Minibinder design against NreC

The target is the oxygen regulatory protein NreC from Bacteroidota, possibly a single domain of it.

Target sequence: MIRVLIADDHNVFVEGIESLISGSEDIEVRERCYTVESVMERLSNAEMDVVLLDISFPQIEAGLGLCEYITQTYPTVKVIALTMHDDASLIKRVVKKGAKGYLLKNTTKVELLQAIRAVYQEKQYFNETITHILLNDEPQSRKSAAGVALKPKLTPRESEVLALIAQGLTTQQMAAQMFVSAKAVEFHRSSLLMKFGVPNTALLIKTAMELHLIA

Starting binder sequence: SRLIRRQARLILVAARQLSRVRRVIREVVGDDEELFDAFDDSFDRMVRIFAKNNLRSDVSDEQFFSDFDDVLDDFLEDFFAYHGLPEVYEALQ

Computed backbone of the complex, before any changes:
Amino acid sequence: MIRVLIADDHNVFVEGIESLISGSEDIEVRERCYTVESVMERLSNAEMDVVLLDISFPQIEAGLGLCEYITQTYPTVKVIALTMHDDASLIKRVVKKGAKGYLLKNTTKVELLQAIRAVYQEKQYFNETITHILLNDEPQSRKSAAGVALKPKLTPRESEVLALIAQGLTTQQMAAQMFVSAKAVEFHRSSLLMKFGVPNTALLIKTAMELHLIA
Amino acid sequence: SRLIRRQARLILVAARQLSRVRRVIREVVGDDEELFDAFDDSFDRMVRIFAKNNLRSDVSDEQFFSDFDDVLDDFLEDFFAYHGLPEVYEALQ
Repeated sequence: MIRVLIADDHNVFVEGIESLISGSEDIEVRERCYTVESVMERLSNAEMDVVLLDISFPQIEAGLGLCEYITQTYPTVKVIALTMHDDASLIKRVVKKGAKGYLLKNTTKVELLQAIRAVYQEKQYFNETITHILLNDEPQSRKSAAGVALKPKLTPRESEVLALIAQGLTTQQMAAQMFVSAKAVEFHRSSLLMKFGVPNTALLIKTAMELHLIA
Repeated sequence: SRLIRRQARLILVAARQLSRVRRVIREVVGDDEELFDAFDDSFDRMVRIFAKNNLRSDVSDEQFFSDFDDVLDDFLEDFFAYHGLPEVYEALQ
């Protein structure tokens, strides 16, 4: 029994999707969520297999953020995005956030059930038009993992923080010297650790010296 | 729980800010897909790092989101300086 959560802030749409599913023997709607918070609460308290996520919920950027949260926090949960549009830019952003399926809100019963079953079986569901958009885009030439190869690309703030760390300044001393909050300094320190792929400041300094980014 | 409520609110606040900044990029620079991709990636990373560092802190939600505003402002200045677009940061002020 495939357990489905529907996430959409429009009650009539949720009822329509539930009606399309209700005749199936292998798929059940376990949860209906009308807010971002309720989605997160239900997923923390119950196992779901598939989330049908309205990407406009409550706005596109929030839907994308929720999609990323679900896929990062619950790797076994499959997200199928819903939308009124087939815009190539939106489709790419949805896939980048980890969605395994993409449907238009005017989908049919047959397509909806196919998509749910496909993603449950660890496949992806993108119709022929969407698949064509995804395969025929420019190569990911911008995919030099910035800063991963030999030298990370550093912003002006990151360069400044790295230099001050090498001089032995504390977070509070750096914040005072840079005229930013201590939280901003903490953010840049964490960003440096991530870009260098190291777990702590000692290894950050060592690696930065080896790469000739500091003396 | 309090943690889930804070994180849900962060998703919504971040979404509002991302939408605002993308609109200003479009107005000042135009439809530059490479810049949008770079901004989205960097913005998402900033939010993720902020959450990892601060989500579980004992400070009030008011302080938590005040701290987010501080980090966001510095991140925006830094990002647009790096990309040679300080006029976008000025337009956000």

All structures and effects on binding described here are computed predictions, not measurements.

The first variant carries D44L. D44, in the binder's second helix, forms a salt bridge with target K97 but lies near the like-charged E68. The calculation disfavors the change, and the starting design remains the parent sequence. Leucine hardly reaches either target residue, so losing the salt bridge probably costs more than relieving the repulsion gains.

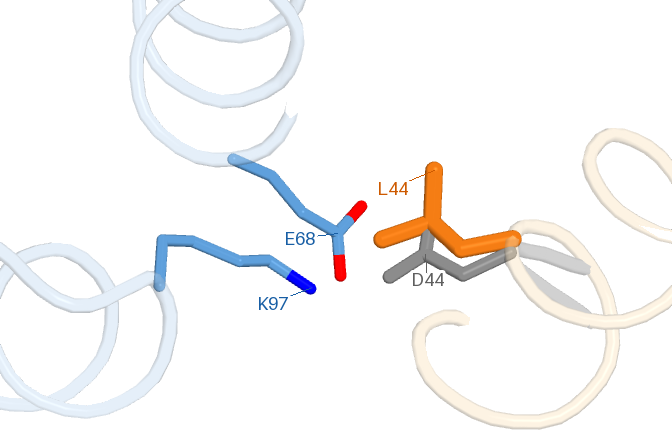
D44L beside target E68 and K97, with the old side chain in gray, the new one in orange and target residues in blue. Here and below, any dashes link polar atoms that lie close in one sampled model; only those that persist from model to model count as bonds in the text.

The next variant combines I4L, Q7R and D69F. In the first helix, I4 rests on target M40 and E41, and Q7 on target M40 and Y69; binder D69 has no steady contact. The set is predicted to be deleterious and is dropped. The binder shifts, L4 and F69 find no lasting partner, and R7 only grazes target Q72. Lost packing around target M40 is a plausible cause, though no single change can be blamed.

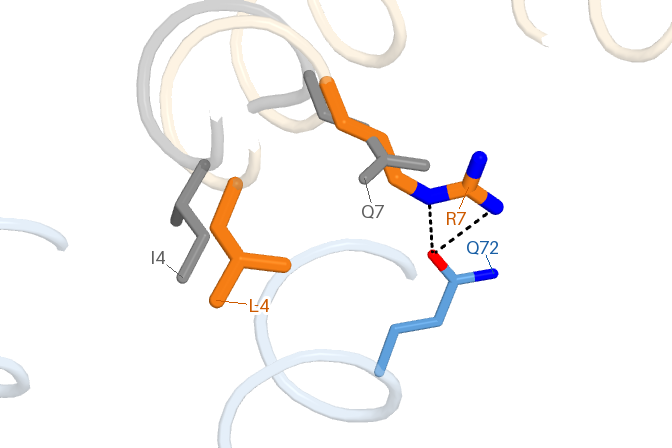
I4L and Q7R with target Q72, the old binder superimposed on the new pose.

D40A removes a second-helix salt bridge to target R93. It is predicted to be neutral and is not kept. Alanine scarcely meets R93, and binder R22 loses its bridge to target E61, while binder A15 and E33 gain contacts with target Q59 and S89. These gains may offset the losses.

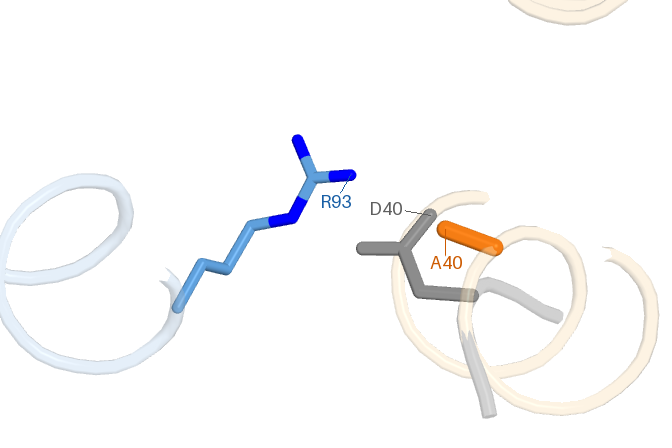
D40A beside target R93.

D78H replaces a third-helix aspartate that lies against target T155 and R157, hydrogen bonding to T155 and the R157 backbone. The calculation strongly disfavors it, so the parent sequence stays. No reliable pose emerges. A small carboxylate is well suited to accepting these hydrogen bonds, and the bulkier histidine probably cannot take its place.

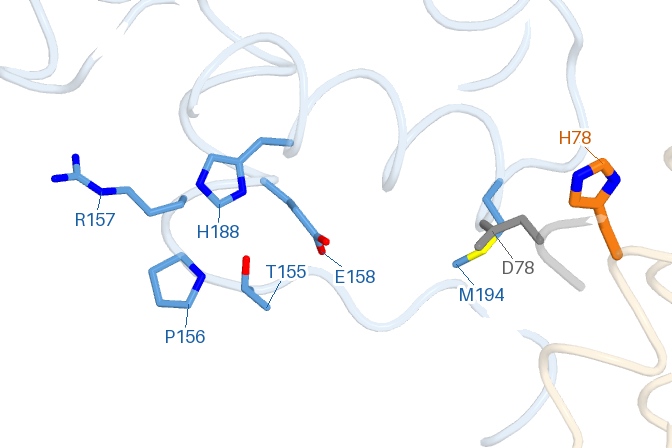
D78H with target T155, P156, R157, E158, H188 and M194.

Q7M, A38D and R45Q are made together. Q7 lies on target M40 and Y69, R45 lies on target M194, and A38 has no stable partner. This variant is favored by the calculation and becomes the parent sequence. M7 and Q45 keep the same neighbors, and D38 stays off the target. Methionine may suit the nonpolar patch better than glutamine, but the contacts do not reveal which change helps.

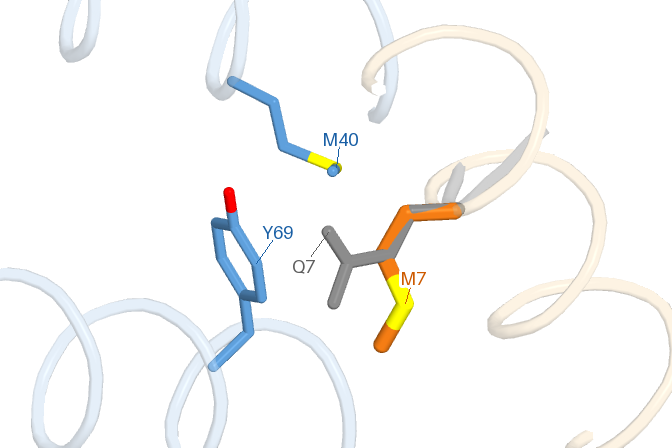
Q7M against target M40 and Y69.

Next come L18K, at a first-helix leucine resting on target E61, and D40N, at the aspartate paired with target R93. The pair is predicted to be beneficial, and both changes enter the parent sequence. K18 keeps the packing and adds a salt bridge to E61, despite lying near the positive R93, while N40 hydrogen bonds to R93. Binder S19 gains a hydrogen bond to target Q59, and binder R48 comes near the like-charged target K97. The new polar bonds may explain the gain, which cannot be assigned to either change alone.

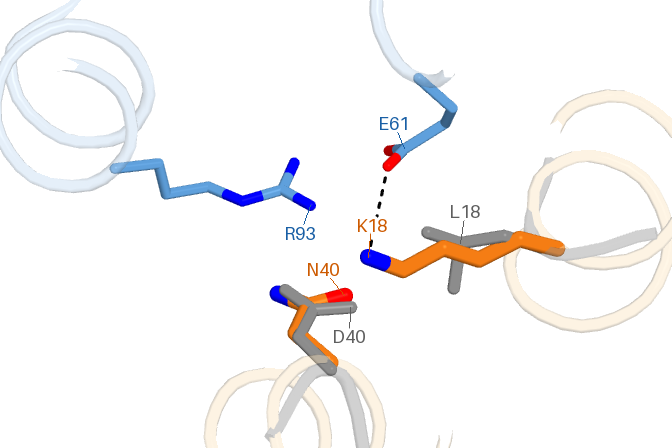
L18K and D40N with target E61 and R93.

A81E lengthens a third-helix residue that only brushes target P156. The calculation shows no preference, and alanine is retained. Glutamate does pack against the proline, but it gains no charged partner, which may be why the contact adds little.

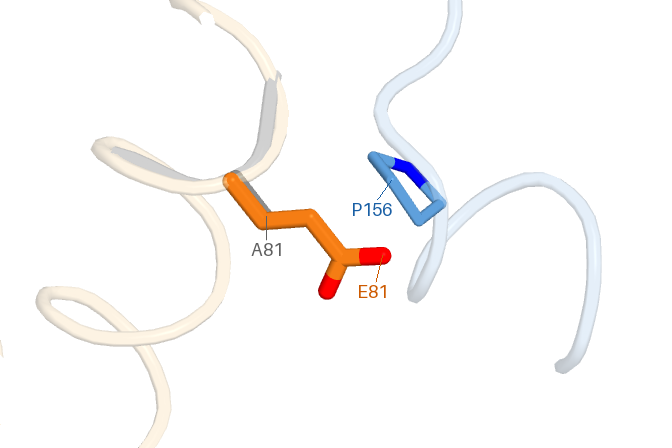
A81E beside target P156.

F75L alters a third-helix residue that sits against target F187. The predicted effect is neutral, leaving the parent sequence as it is. Leucine still meets F187, although binder D78 loses its packing on target H188. An aromatic ring seems unnecessary here when another hydrophobic side chain covers the spot.

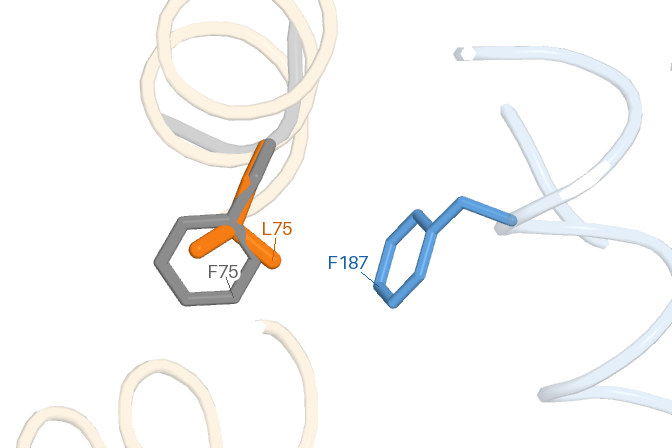
F75L against target F187.

Another variant pairs A15L with N54Y. A15, in the first helix, fits against target E61 and A62, while N54, in the second, packs and hydrogen bonds with target K183. The combination is predicted to be strongly deleterious and is discarded. Y54 lies on K183 and hydrogen bonds to target E186, but the pose moves, L15 has no steady contact, and the binder's N-terminal end loses contacts with target E37 and E41. Leucine may be too large for the space alanine fills, though N54Y could also contribute.

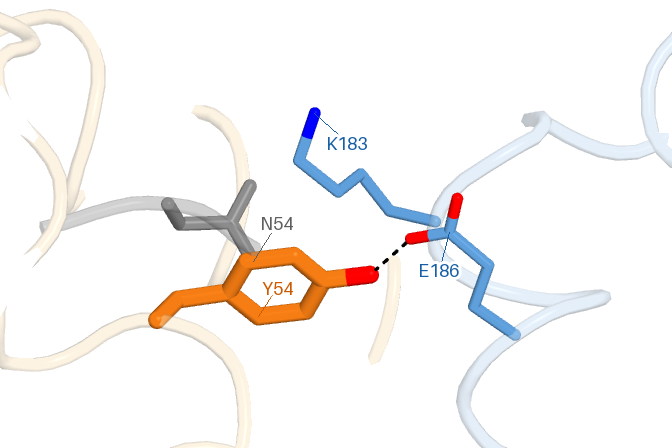
N54Y with target K183 and E186.

N40W and N54R replace the asparagines that hydrogen bond to target R93 and K183, respectively. They are disfavored by the calculation, and neither is kept. W40 packs on R93, and R54 bridges to target E186 while sitting close to the positive K183. Contacts along the first helix rearrange, and binder R22 loses its bridge to target E61. The missing hydrogen bonds and the new repulsion may outweigh the gains.

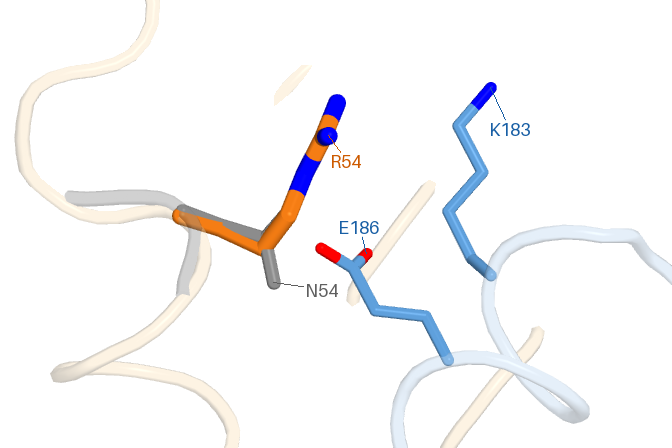
N54R with target K183 and E186.

A8E, D38Q and D70F touch all three helices. A8 nestles against target V36, E37 and M40, D38 has no regular partner, and D70 lies on target S181. The calculation strongly disfavors this variant, and it is set aside. F70 still meets S181 and Q38 remains free, but E8 has no steady contact and the binder shifts, loosening its N-terminal end. A8E is the likeliest cause, since it brings bulk and negative charge to a snug site beside target E37.

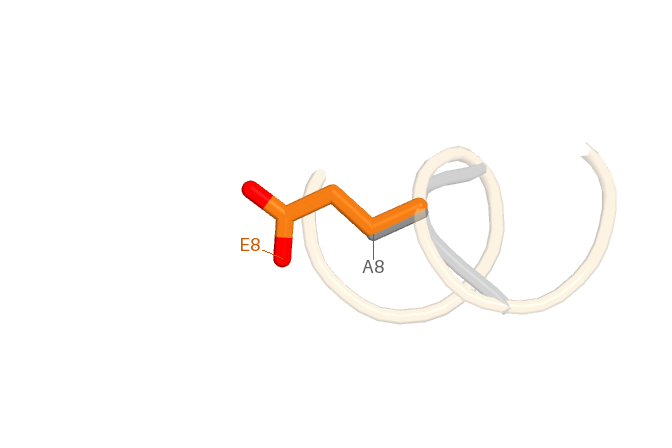
A8E with the old binder superimposed on the new pose and no target residue near enough to draw.

R5K and K18L change the arginine lying on target E37 and the lysine bridged to target E61. Together they are predicted to be neutral, so the parent sequence stands. K5 and L18 keep the packing, but the salt bridge from position 18 disappears, as does the hydrogen bond between binder N40 and target R93. Neither bond appears essential, perhaps because removing the lysine also eases repulsion with R93.

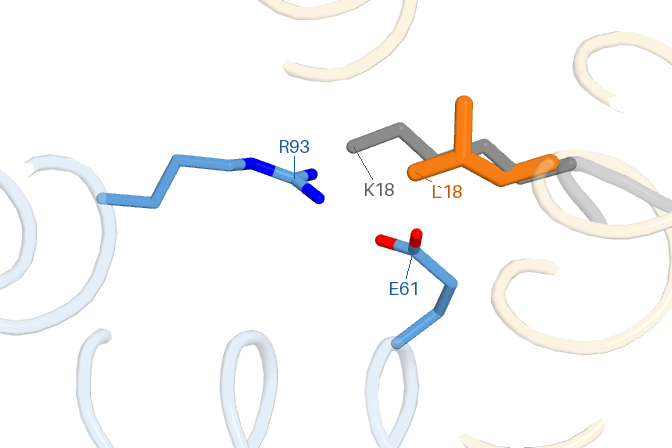
K18L with target E61 and R93.

E77Y replaces a third-helix glutamate that forms a salt bridge with target R157. The calculation favors it, and it joins the parent sequence. Tyrosine packs against R157, and binder D74 gains contact with target V180. An aromatic ring can lie along an arginine side chain, and because D74 already pairs with R157, a further negative charge may be worth less than this packing.

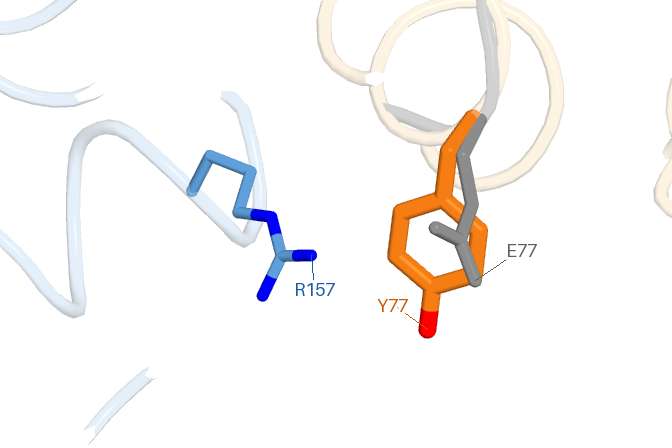
E77Y against target R157.

M7R, N54H and Y82F are tried as a set. M7 contacts target M40 and Y69, N54 bonds to target K183, and Y82, in the third helix, covers target L154, T155 and P156. The prediction is deleterious, and the changes are not carried forward. All keep their packing partners, but H54 lacks the hydrogen bond and binder N53 leaves target E186, although binder D67 gains a salt bridge to K183. The lost hydrogen bond or the charge on the nonpolar patch at position 7 could be responsible.

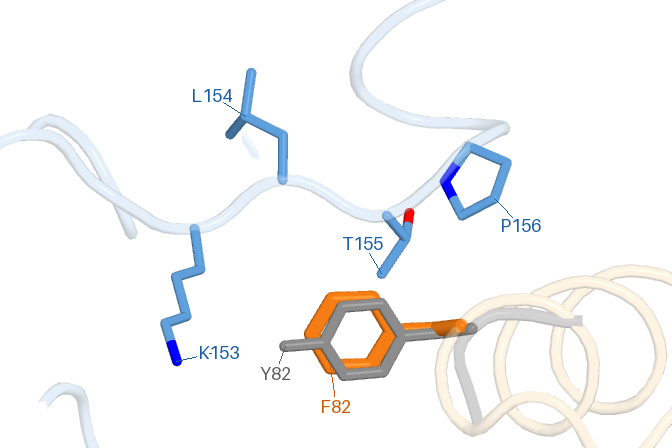
Y82F with target K153, L154, T155 and P156.

A15Y and D67N alter the alanine against target E61 and A62 and a third-helix aspartate lying on target K183. This pair is strongly disfavored by the calculation and is dropped. N67 keeps its contact and Y15 extends to target G65, but binder I11 leaves target V36 and binder S19 loses its bond to target Q59. As with leucine, bulk at position 15 probably unseats the first helix, though the lost charge near K183 may also matter.

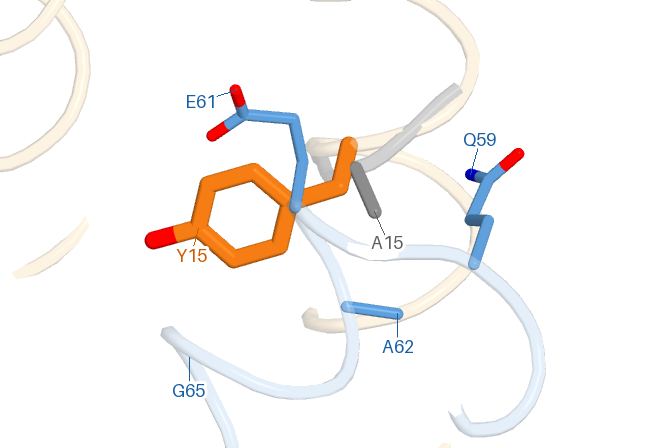
A15Y with target Q59, E61, A62 and G65.

S19A and I49G shorten two side chains. S19 hydrogen bonds to target Q59, and I49, in the second helix, packs against target F187, S191 and M194. A strongly deleterious effect is predicted, and the parent sequence is unchanged. A19 only skims target Q59 and E61, G49 makes no lasting contact, and binder N53 leaves target E186. Glycine strips away hydrophobic packing and tends to destabilize helices, so it probably accounts for much of the loss.

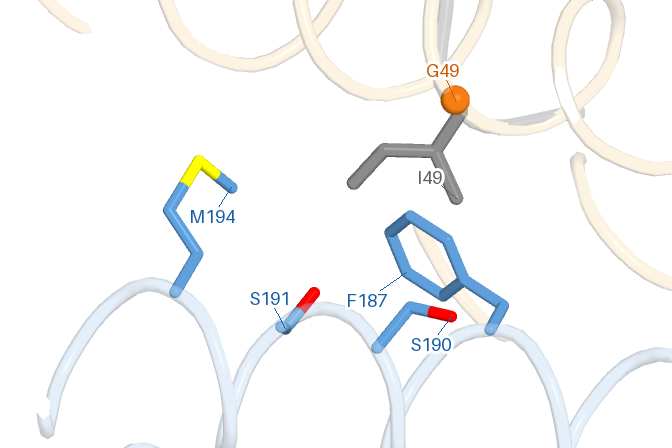
I49G with target F187, S190, S191 and M194.

The best design carries Q7M, L18K, A38D, D40N, R45Q and E77Y. The calculation strongly favors it over the starting design and models its interface with confidence.

Final binder sequence: SRLIRRMARLILVAARQKSRVRRVIREVVGDDEELFDDFNDSFDQMVRIFAKNNLRSDVSDEQFFSDFDDVLDDFLYDFFAYHGLPEVYEALQ

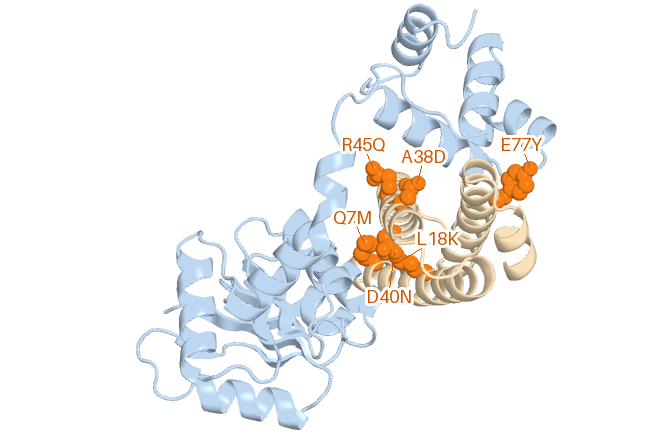
The final complex, with the target in pale blue, the binder in pale orange and side chains that differ from the start as orange spheres.

The predictions favor a binder that covers two regions of NreC. Around target V36, M40, A62 and Y69, they favor a close-fitting first helix, with nonpolar I4, M7, I11 and L12 and small alanines at 8 and 15. Around target F187 and M194, they favor isoleucine at binder position 49 and a hydrophobic residue at 75, either phenylalanine or leucine. Near target T155 and R157, the preferred binder residues are aspartate at 78 and tyrosine at 77, alongside the salt bridge from D74. Binder D44 is worth keeping opposite target K97, as is N54 opposite target K183, while positions 5, 18 and 81 appear more tolerant.

The clearest changes to avoid are histidine at 78 and leucine at 44, each tested alone. The predictions also count against bulk at 8 or 15, glycine at 49, arginine at 7 and replacing N54, although these appear only in combination with other changes.